Designing a minibinder against a DUF3303 domain-containing protein

The target was a DUF3303 domain-containing protein from a Gammaproteobacteria bacterium, with this sequence: MIFFATYECFPEKKEQAQSFFANMSAEQIAAEMPPNVKLLARYHDVPNGTGITILETDDQEAMTAWTLGWATMCHFPILKPMLDDNAARALIKQLEAGAGS

The starting minibinder was: GYEEEEEELEADIARQLRKARLFLRVFRRMLRRALREVEERAGGGDEEEFREAIRKLIRLLFNFFFMFGMHIPAVEDLLRRLAEVRRRRRREQ

Predicted structure:
């Protein structure tokens, strides 16, 4: 399952969080994601201390652990399931065919 | 004043401890699950499945040390600051 997640740094933690992220070692980067969670994309709005993360997982506890790991410095106001193009097209076609059922 | 600063620091510490406690509760469940998987694969006779369960357990432990490692300094910093405020209040009283 694909998730769209936004993060927002707490105002008093923004510079700390950005410095911590910018200075993560290769080992820390590799260790950030729990097992069964794949980082697909992440983009940062550096001036505002916010950003977006696209994750793939079927493990709800692992997703929660990831958010709680970062919870000292930010929160995640949006965390929503999403479909890629192929899955969305297939679902829409299925819904159209079943609209009278 | 120092009384207001002390109260704010105490509230911040409580909030950080709640976050750490929630993380530990979730991690404990994940760890139990990973250990059960290792036990099941050890009895199942498929060596590659067993090795994969072990690799996932090791990755989970590294993930825990990284993520929980952010919680420890956050609490330690607040505790250090609280001790400093309390020392200053005692000197003024």
């Amino acid at each position: 399952m694909i998730f769209f997640a936004t993060y927002e740094c707490f105002p008093e933690k923004k510079e700390q969080a950005q410095s911590f992220f910018a200075n993560m070692s290769a080992e820390q980067i590799a260790a950030e994601m729990p097992p069964n969670v794949k980082l697909l994309a992440r983009y940062h709005d550096v001036p505002n201390g916010t950003g977006i993360t696209i994750l793939e997982t079927d493990d709800q506890e692992a997703m929660t652990a990831w958010t709680l790991g970062w919870a000292t410095m930010c929160h995640f106001p949006i965390l929503k399931p999403m479909l890629d193009d192929n899955a969305a097209r297939a679902l829409i076609k299925q819904l159209e065919a079943g609209a009278g059922s | 004043g120092y009384e207001e600063e002390e109260e704010e620091l105490e509230a911040d510490i409580a909030r950080q401890l709640r976050k750490a406690r929630l993380f530990l509760r979730v991690f404990r469940r994940m760890l139990r699950r990973a250990l059960r998987e290792v036990e099941e694969r050890a009895g199942g006779g498929d060596e590659e499945e067993f090795r994969e369960a072990i690799r996932k357990l090791i990755r989970l432990l590294f993930n825990f040390f990284f993520m929980f490692g952010m919680h420890i300094p956050a609490v330690e910093d607040l505790l250090r600051r609280l001790a400093e405020v309390r020392r200053r209040r005692r000197r003024e009283q």

All structures and effects on binding described here were computed, and only experiments could confirm them.

The first step put isoleucine in place of the binder's Leu22, which lay against target Leu68, and asparagine in place of Arg59, which rested on target Pro35. The pair was predicted to be harmful, and the starting design remained the running best. Ile22 kept its contact, but Asn59 only grazed the proline, probably being too short to cover that loop.

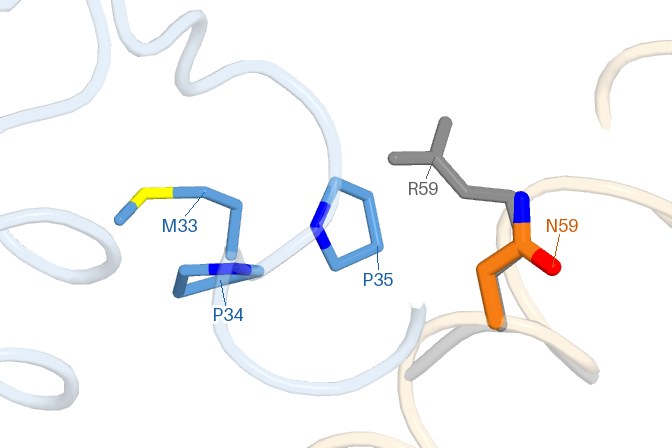
Asparagine (orange) in place of binder Arg59 (gray), with target Met33, Pro34 and Pro35 in blue. Dashes in these pictures mark polar contacts in a single prediction; the discussion ignores those that don't recur across predictions.

Next came asparagine in place of Val26, tryptophan in place of Leu60, glutamine in place of Phe66 and phenylalanine in place of Met67. On the target, the valine had touched Glu61, Ala65 and Leu68; the leucine Pro35; the phenylalanine Phe20, Met24, Gln28, Ala31 and Glu32; and the methionine Trp66 and Gly69. This was expected to hurt badly. The binder could not be placed reliably, perhaps because two nonpolar contacts had turned polar.

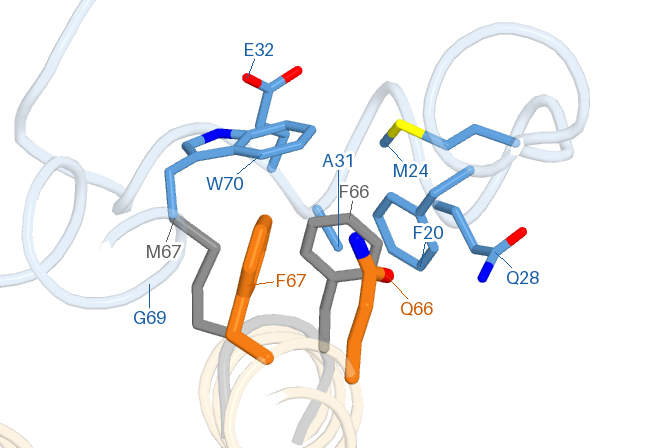
Glutamine and phenylalanine in place of binder Phe66 and Met67, near target Phe20, Met24 and Gly69.

Tryptophan in place of Leu60 returned alongside valine in place of Phe23, glutamine in place of Arg29 and aspartate in place of Met30. Those three first-helix residues had lined the target helix from Glu61 to Gly69, the arginine forming a salt bridge with Glu61. The set was predicted to be very harmful and gave no dependable model. Removing a positive charge and adding a negative one beside that glutamate may have contributed.

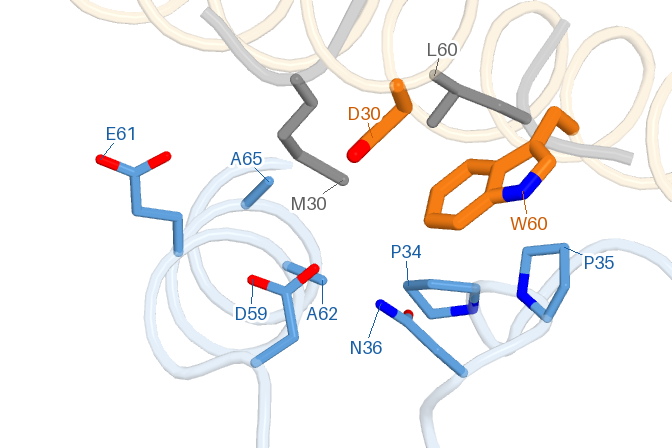
Aspartate and tryptophan in place of binder Met30 and Leu60, with target Pro35, Asp59 and Glu61.

Glutamate then went in place of both Met30, which had touched target Glu61, Ala62 and Ala65, and Asn63, which had hydrogen-bonded to the backbone of target Ala31 and Glu32. The replacements were expected to hurt severely, and the binding mode became uncertain. Both acids would plausibly be repelled by the target's glutamates, and a carboxylate cannot donate hydrogen bonds as an amide can.

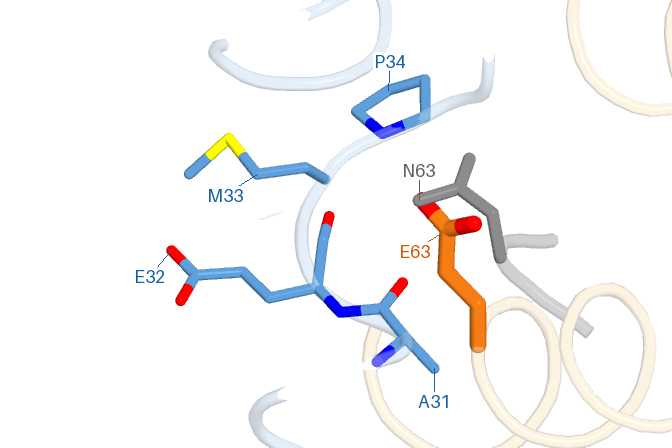
Glutamate in place of binder Asn63, beside target Ala31 through Pro34.

The following step tried asparagine in place of Arg33, which bridged to target Asp59 and Glu61, and arginine in place of Lys56, which brushed target Pro35 and Asn36. It was predicted to be harmful. Asn33 made neither salt bridge and Arg56 stayed marginal, so the lost charge pairing seemed the likelier cause.

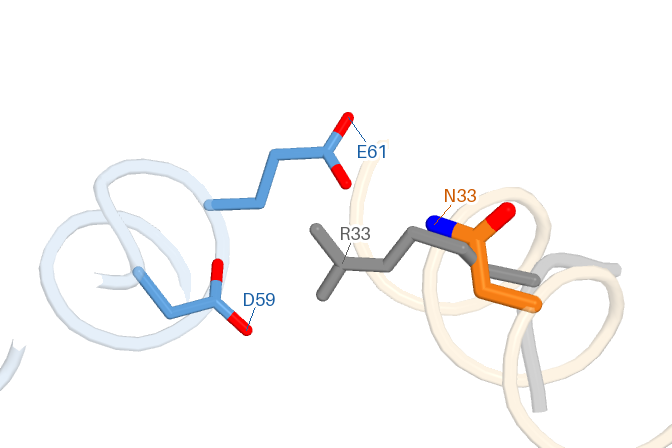
Asparagine in place of binder Arg33, with target Asp59 and Glu61.

Glutamate in place of Arg29, the other partner of target Glu61, was combined with tryptophan in place of Phe66, the ring lying against target Phe20 and Met24. Together they were expected to hurt greatly. Glu29 now faced a like charge, and Trp66 packed only against target Gln28, suggesting that the larger ring did not fit the nonpolar patch.

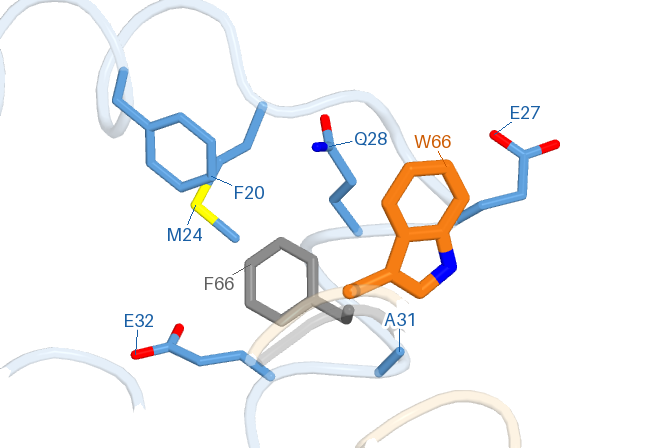
Tryptophan in place of binder Phe66, near target Phe20, Met24 and Gln28.

Another step put valine in place of Phe23, which covered target Ala65, Leu68 and Gly69, and tyrosine in place of Phe66 at the patch around target Phe20. This was predicted to be very harmful, with no trustworthy complex to inspect. Valine may have been too small to cover the helix, and the tyrosine hydroxyl may have been awkward to bury.

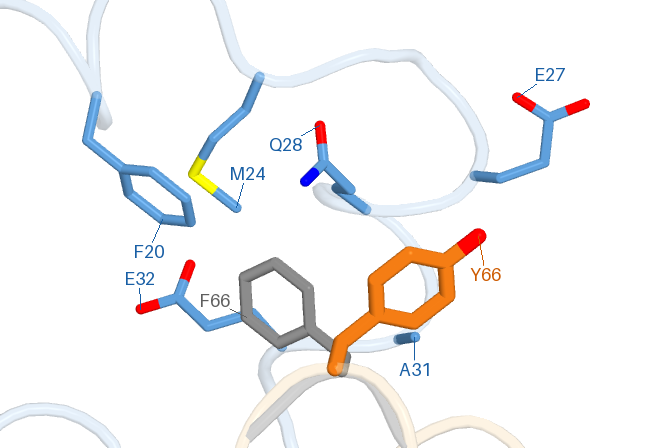
Tyrosine in place of binder Phe66, near target Phe20, Met24 and Glu27.

Tyrosine in place of Phe23, over that same stretch of target helix, came next, with glutamate in place of Pro73, which had no lasting target contact. The pair was expected to help, and it became the running best. Tyr23 touched the same residues as before and Glu73 stayed out of the interface, so the contacts did not explain the gain. Removing a proline may have steadied the binder's second helix.

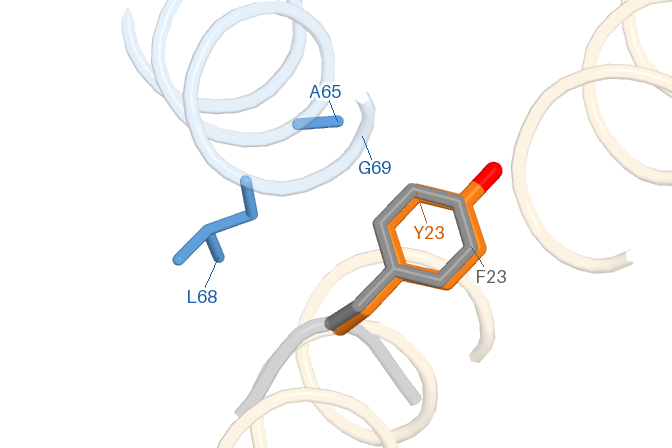
Tyrosine in place of binder Phe23, with target Ala65, Leu68 and Gly69.

On that background, lysine went in place of Met67, which touched target Glu32, Trp66 and Gly69, and phenylalanine in place of His71, which hydrogen-bonded to the backbone of target Leu68 and leaned on Thr72. The result was predicted to be strongly harmful. Lys67 gained a salt bridge to target Glu32 but left the tryptophan, Phe71 lost the hydrogen bond, and packing loosened elsewhere. The new charge pair apparently could not repay those losses.

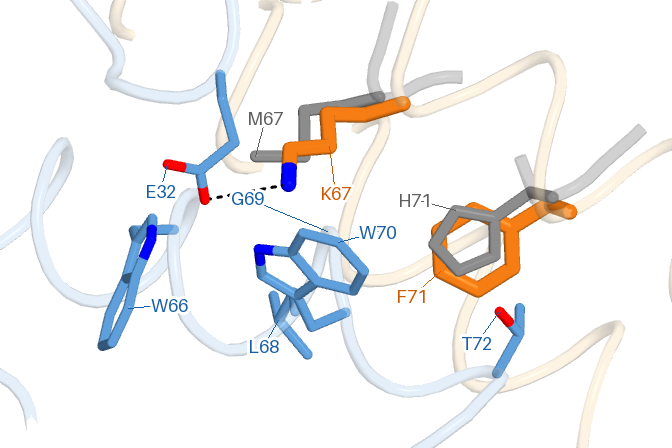
Lysine and phenylalanine in place of binder Met67 and His71, with target Glu32, Trp66, Leu68 and Thr72.

Valine in place of Asn63, the hydrogen-bond partner of target Ala31 and Glu32, was paired with leucine in place of Met67, which reached target Trp66. These were expected to hurt considerably. Val63 packed without hydrogen bonding, Leu67 retained only target Gly69, and the binder's Met30 and Phe66 also lost contacts. The branched side chains probably lacked the polarity needed at one site and the reach needed at the other.

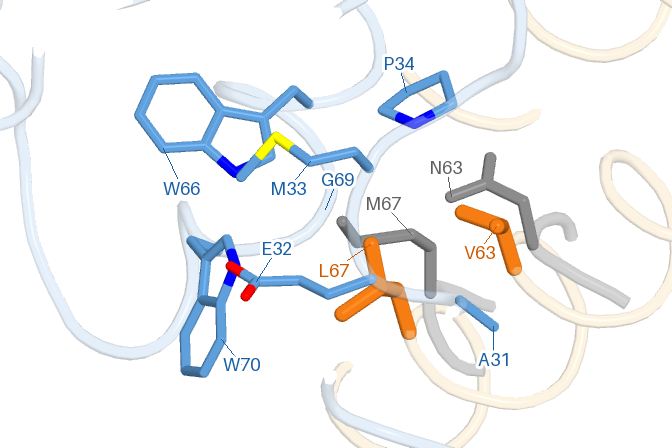
Valine and leucine in place of binder Asn63 and Met67, with target Ala31, Glu32, Trp66 and Gly69.

The next step introduced serine in place of the binder's Gln16, valine in place of Tyr23, tyrosine in place of Asn63 and phenylalanine in place of Met70. On the target, the glutamine had skimmed Thr72, the tyrosine had covered the helix around Leu68, the asparagine had held the Ala31 and Glu32 backbone, and the methionine had met Phe20, Gly69, Trp70 and Met73. The combination was predicted to be very harmful. No convincing arrangement emerged, leaving the cause open, though valine at binder position 23 had again accompanied a large setback.

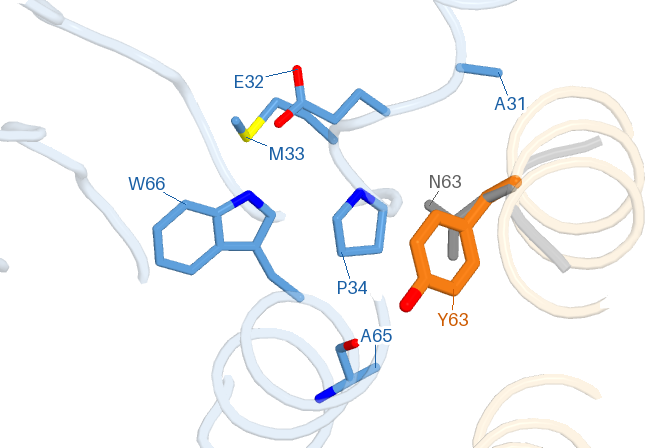
Tyrosine in place of binder Asn63, near target Ala31, Glu32 and Pro34.

Histidine in place of Arg33, glycine in place of Arg59, arginine in place of Leu60 and serine in place of Phe66 followed. The old side chains had supplied salt bridges to target Asp59 and Glu61, the cover over target Pro35 and the ring against target Phe20. Changing them was expected to hurt badly. The binder found no well-defined position, presumably because several separate anchors went at once.

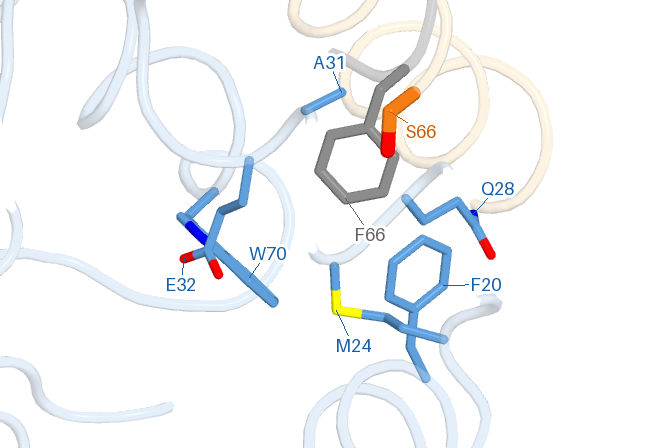
Serine in place of binder Phe66, with target Phe20, Met24 and Gln28.

Then came alanine in place of Leu22 and phenylalanine in place of Tyr23, both beside target Leu68, with threonine in place of Leu24, which had no regular partner, and leucine in place of Met70, beside target Phe20 and Trp70. The set was predicted to be harmless but no improvement, and was not kept. Ala22 and Phe23 preserved their contacts. Leu70 let go of target Gly69 and Met73, while the binder's Met67 picked up target Trp70, suggesting that positions 22 and 70 had some latitude.

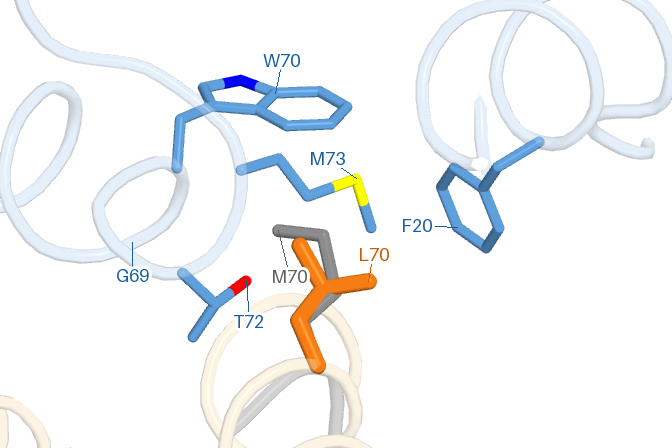
Leucine in place of binder Met70, with target Phe20, Gly69, Trp70 and Met73.

A further step put valine in place of Lys19, histidine in place of Asn63, glycine in place of Met70 and aspartate in place of Leu78. The lysine had hydrogen-bonded to the target backbone at Ala71, and the asparagine at Ala31 and Glu32; the methionine had lain against target Phe20 and Trp70, and the leucine had no consistent contact. This was predicted to be helpful, and all four replacements entered the running best.

Val19 sat against target Ala71 and Thr72, while His63 kept the backbone hydrogen bonds and added packing on target Met33. The binder's Asp78 and Asp12 both paired with target Lys13, and its Arg15 reached target Phe10 and the Ala71 backbone. Gly70 made almost no contact, and the binder's Met67 and Ala74 lost target Trp66 and Thr72, respectively. Shedding bulk at position 70 may have let the helices settle toward the target's Lys13 loop, but no single replacement could be credited.

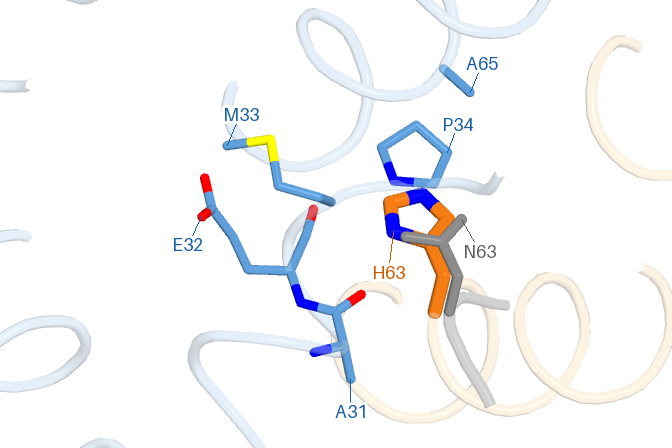
Histidine in place of binder Asn63, beside target Ala31 through Pro34.

From there, tyrosine went in place of Asp12, lysine in place of Arg15, isoleucine in place of Leu60 and tyrosine in place of Phe66. On the target, the aspartate had paired with Lys13 while sitting near Glu12, the arginine had held Phe10 and the Ala71 and Thr72 backbone, the leucine had touched Pro35, and the phenylalanine the Phe20 patch. The step was expected to hurt greatly. Ile60 kept its contact, but Tyr12 made only glancing ones, and Lys15 and the binder's Val19 disengaged. Tyr66 left target Phe20 and Met24 and picked up Glu27, as though its hydroxyl favored more polar surroundings.

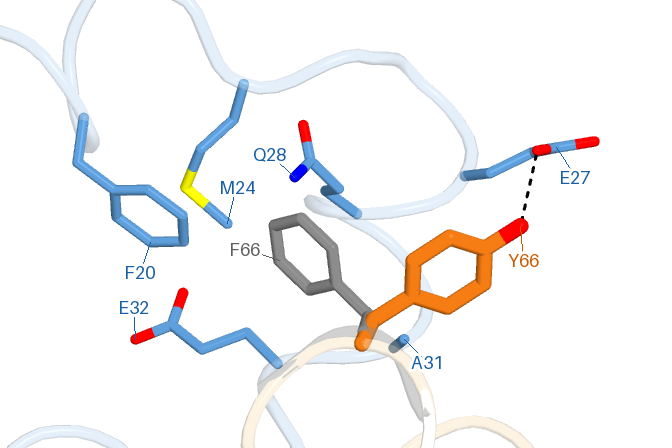
Tyrosine in place of binder Phe66, with target Phe20, Met24, Glu27 and Gln28.

Methionine in place of Val19, which touched target Ala71 and Thr72, was tried with isoleucine in place of Asp78, the partner of target Lys13. With them came glycine in place of Ala74 and threonine in place of Asp77, both on the fringe of target Gln16. These were predicted to be harmful. Met19 kept only the alanine contact, Gly74 and Thr77 offered little, and the binder's Arg59 lost a backbone hydrogen bond to target Val37. The salt bridge from position 78 also vanished, a plausible part of the cost.

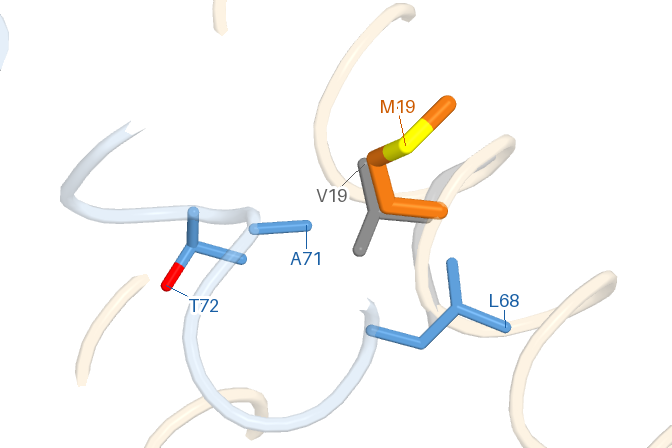
Methionine in place of binder Val19, with target Leu68, Ala71 and Thr72.

Isoleucine in place of Ala74 and serine in place of Asp77 changed two residues that had only brushed the target around its Gln16. They were expected neither to help nor to hurt, and the running best stood. Ile74 packed against target Lys13, Gln16, Thr72 and Met73, and Ser77 hydrogen-bonded to that glutamine. Why the added contacts brought no predicted gain was unclear.

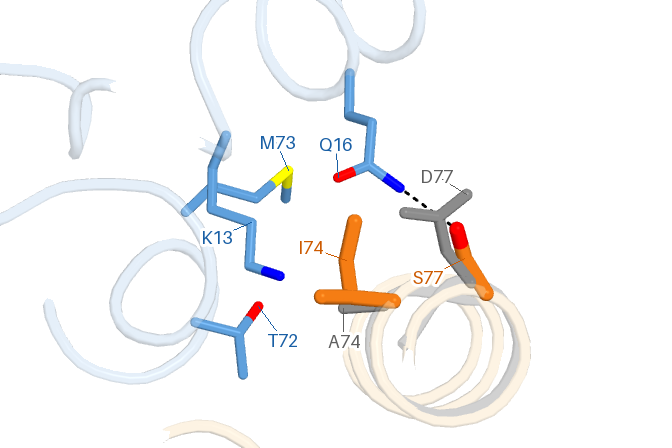
Isoleucine and serine in place of binder Ala74 and Asp77, with target Lys13, Gln16, Thr72 and Met73.

The best design overall carried Val19, Tyr23, His63, Gly70, Glu73 and Asp78. It was predicted to be far better than the start, with a confidently modelled interface, and its sequence was: GYEEEEEELEADIARQLRVARLYLRVFRRMLRRALREVEERAGGGDEEEFREAIRKLIRLLFHFFFMFGGHIEAVEDDLRRLAEVRRRRRREQ

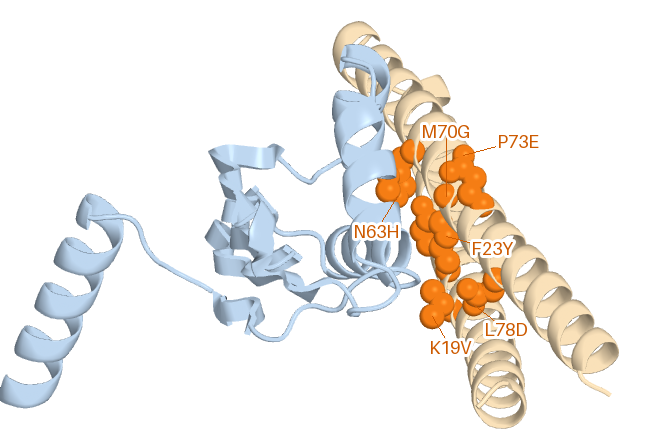
The final complex, with the target pale blue, the binder pale orange and the side chains that differ from the start as orange spheres.

The predictions favored a nonpolar center with charged partners at its edges, although replacements always came in groups, so each position's preference was an inference. On the binder's first helix, that meant an aromatic ring at 23 and nonpolar side chains at 19, 22, 26 and 30, lying along the target from Glu61 to Thr72. Arginines at binder positions 29 and 33 matched target Asp59 and Glu61. At the opposite edge, the binder's Arg15 held target Phe10 and nearby backbone, and its aspartates at 12 and 78 met target Lys13.

On the second helix, the models favored phenylalanine at 66 against target Phe20 and Met24, flexible methionine at 67, and Arg59 and Leu60 over target Pro35. They also favored compact side chains able to hydrogen-bond to the target backbone, with histidine or asparagine at 63 and histidine at 71. Bulk was dispensable at binder position 70 and brought no evident benefit at 74. The changes to avoid, by these predictions, were acids facing target Asp59 and Glu61, valine at 23, a larger or more polar residue at 66, and any replacement that gave up the backbone hydrogen bonds at 63 or 71.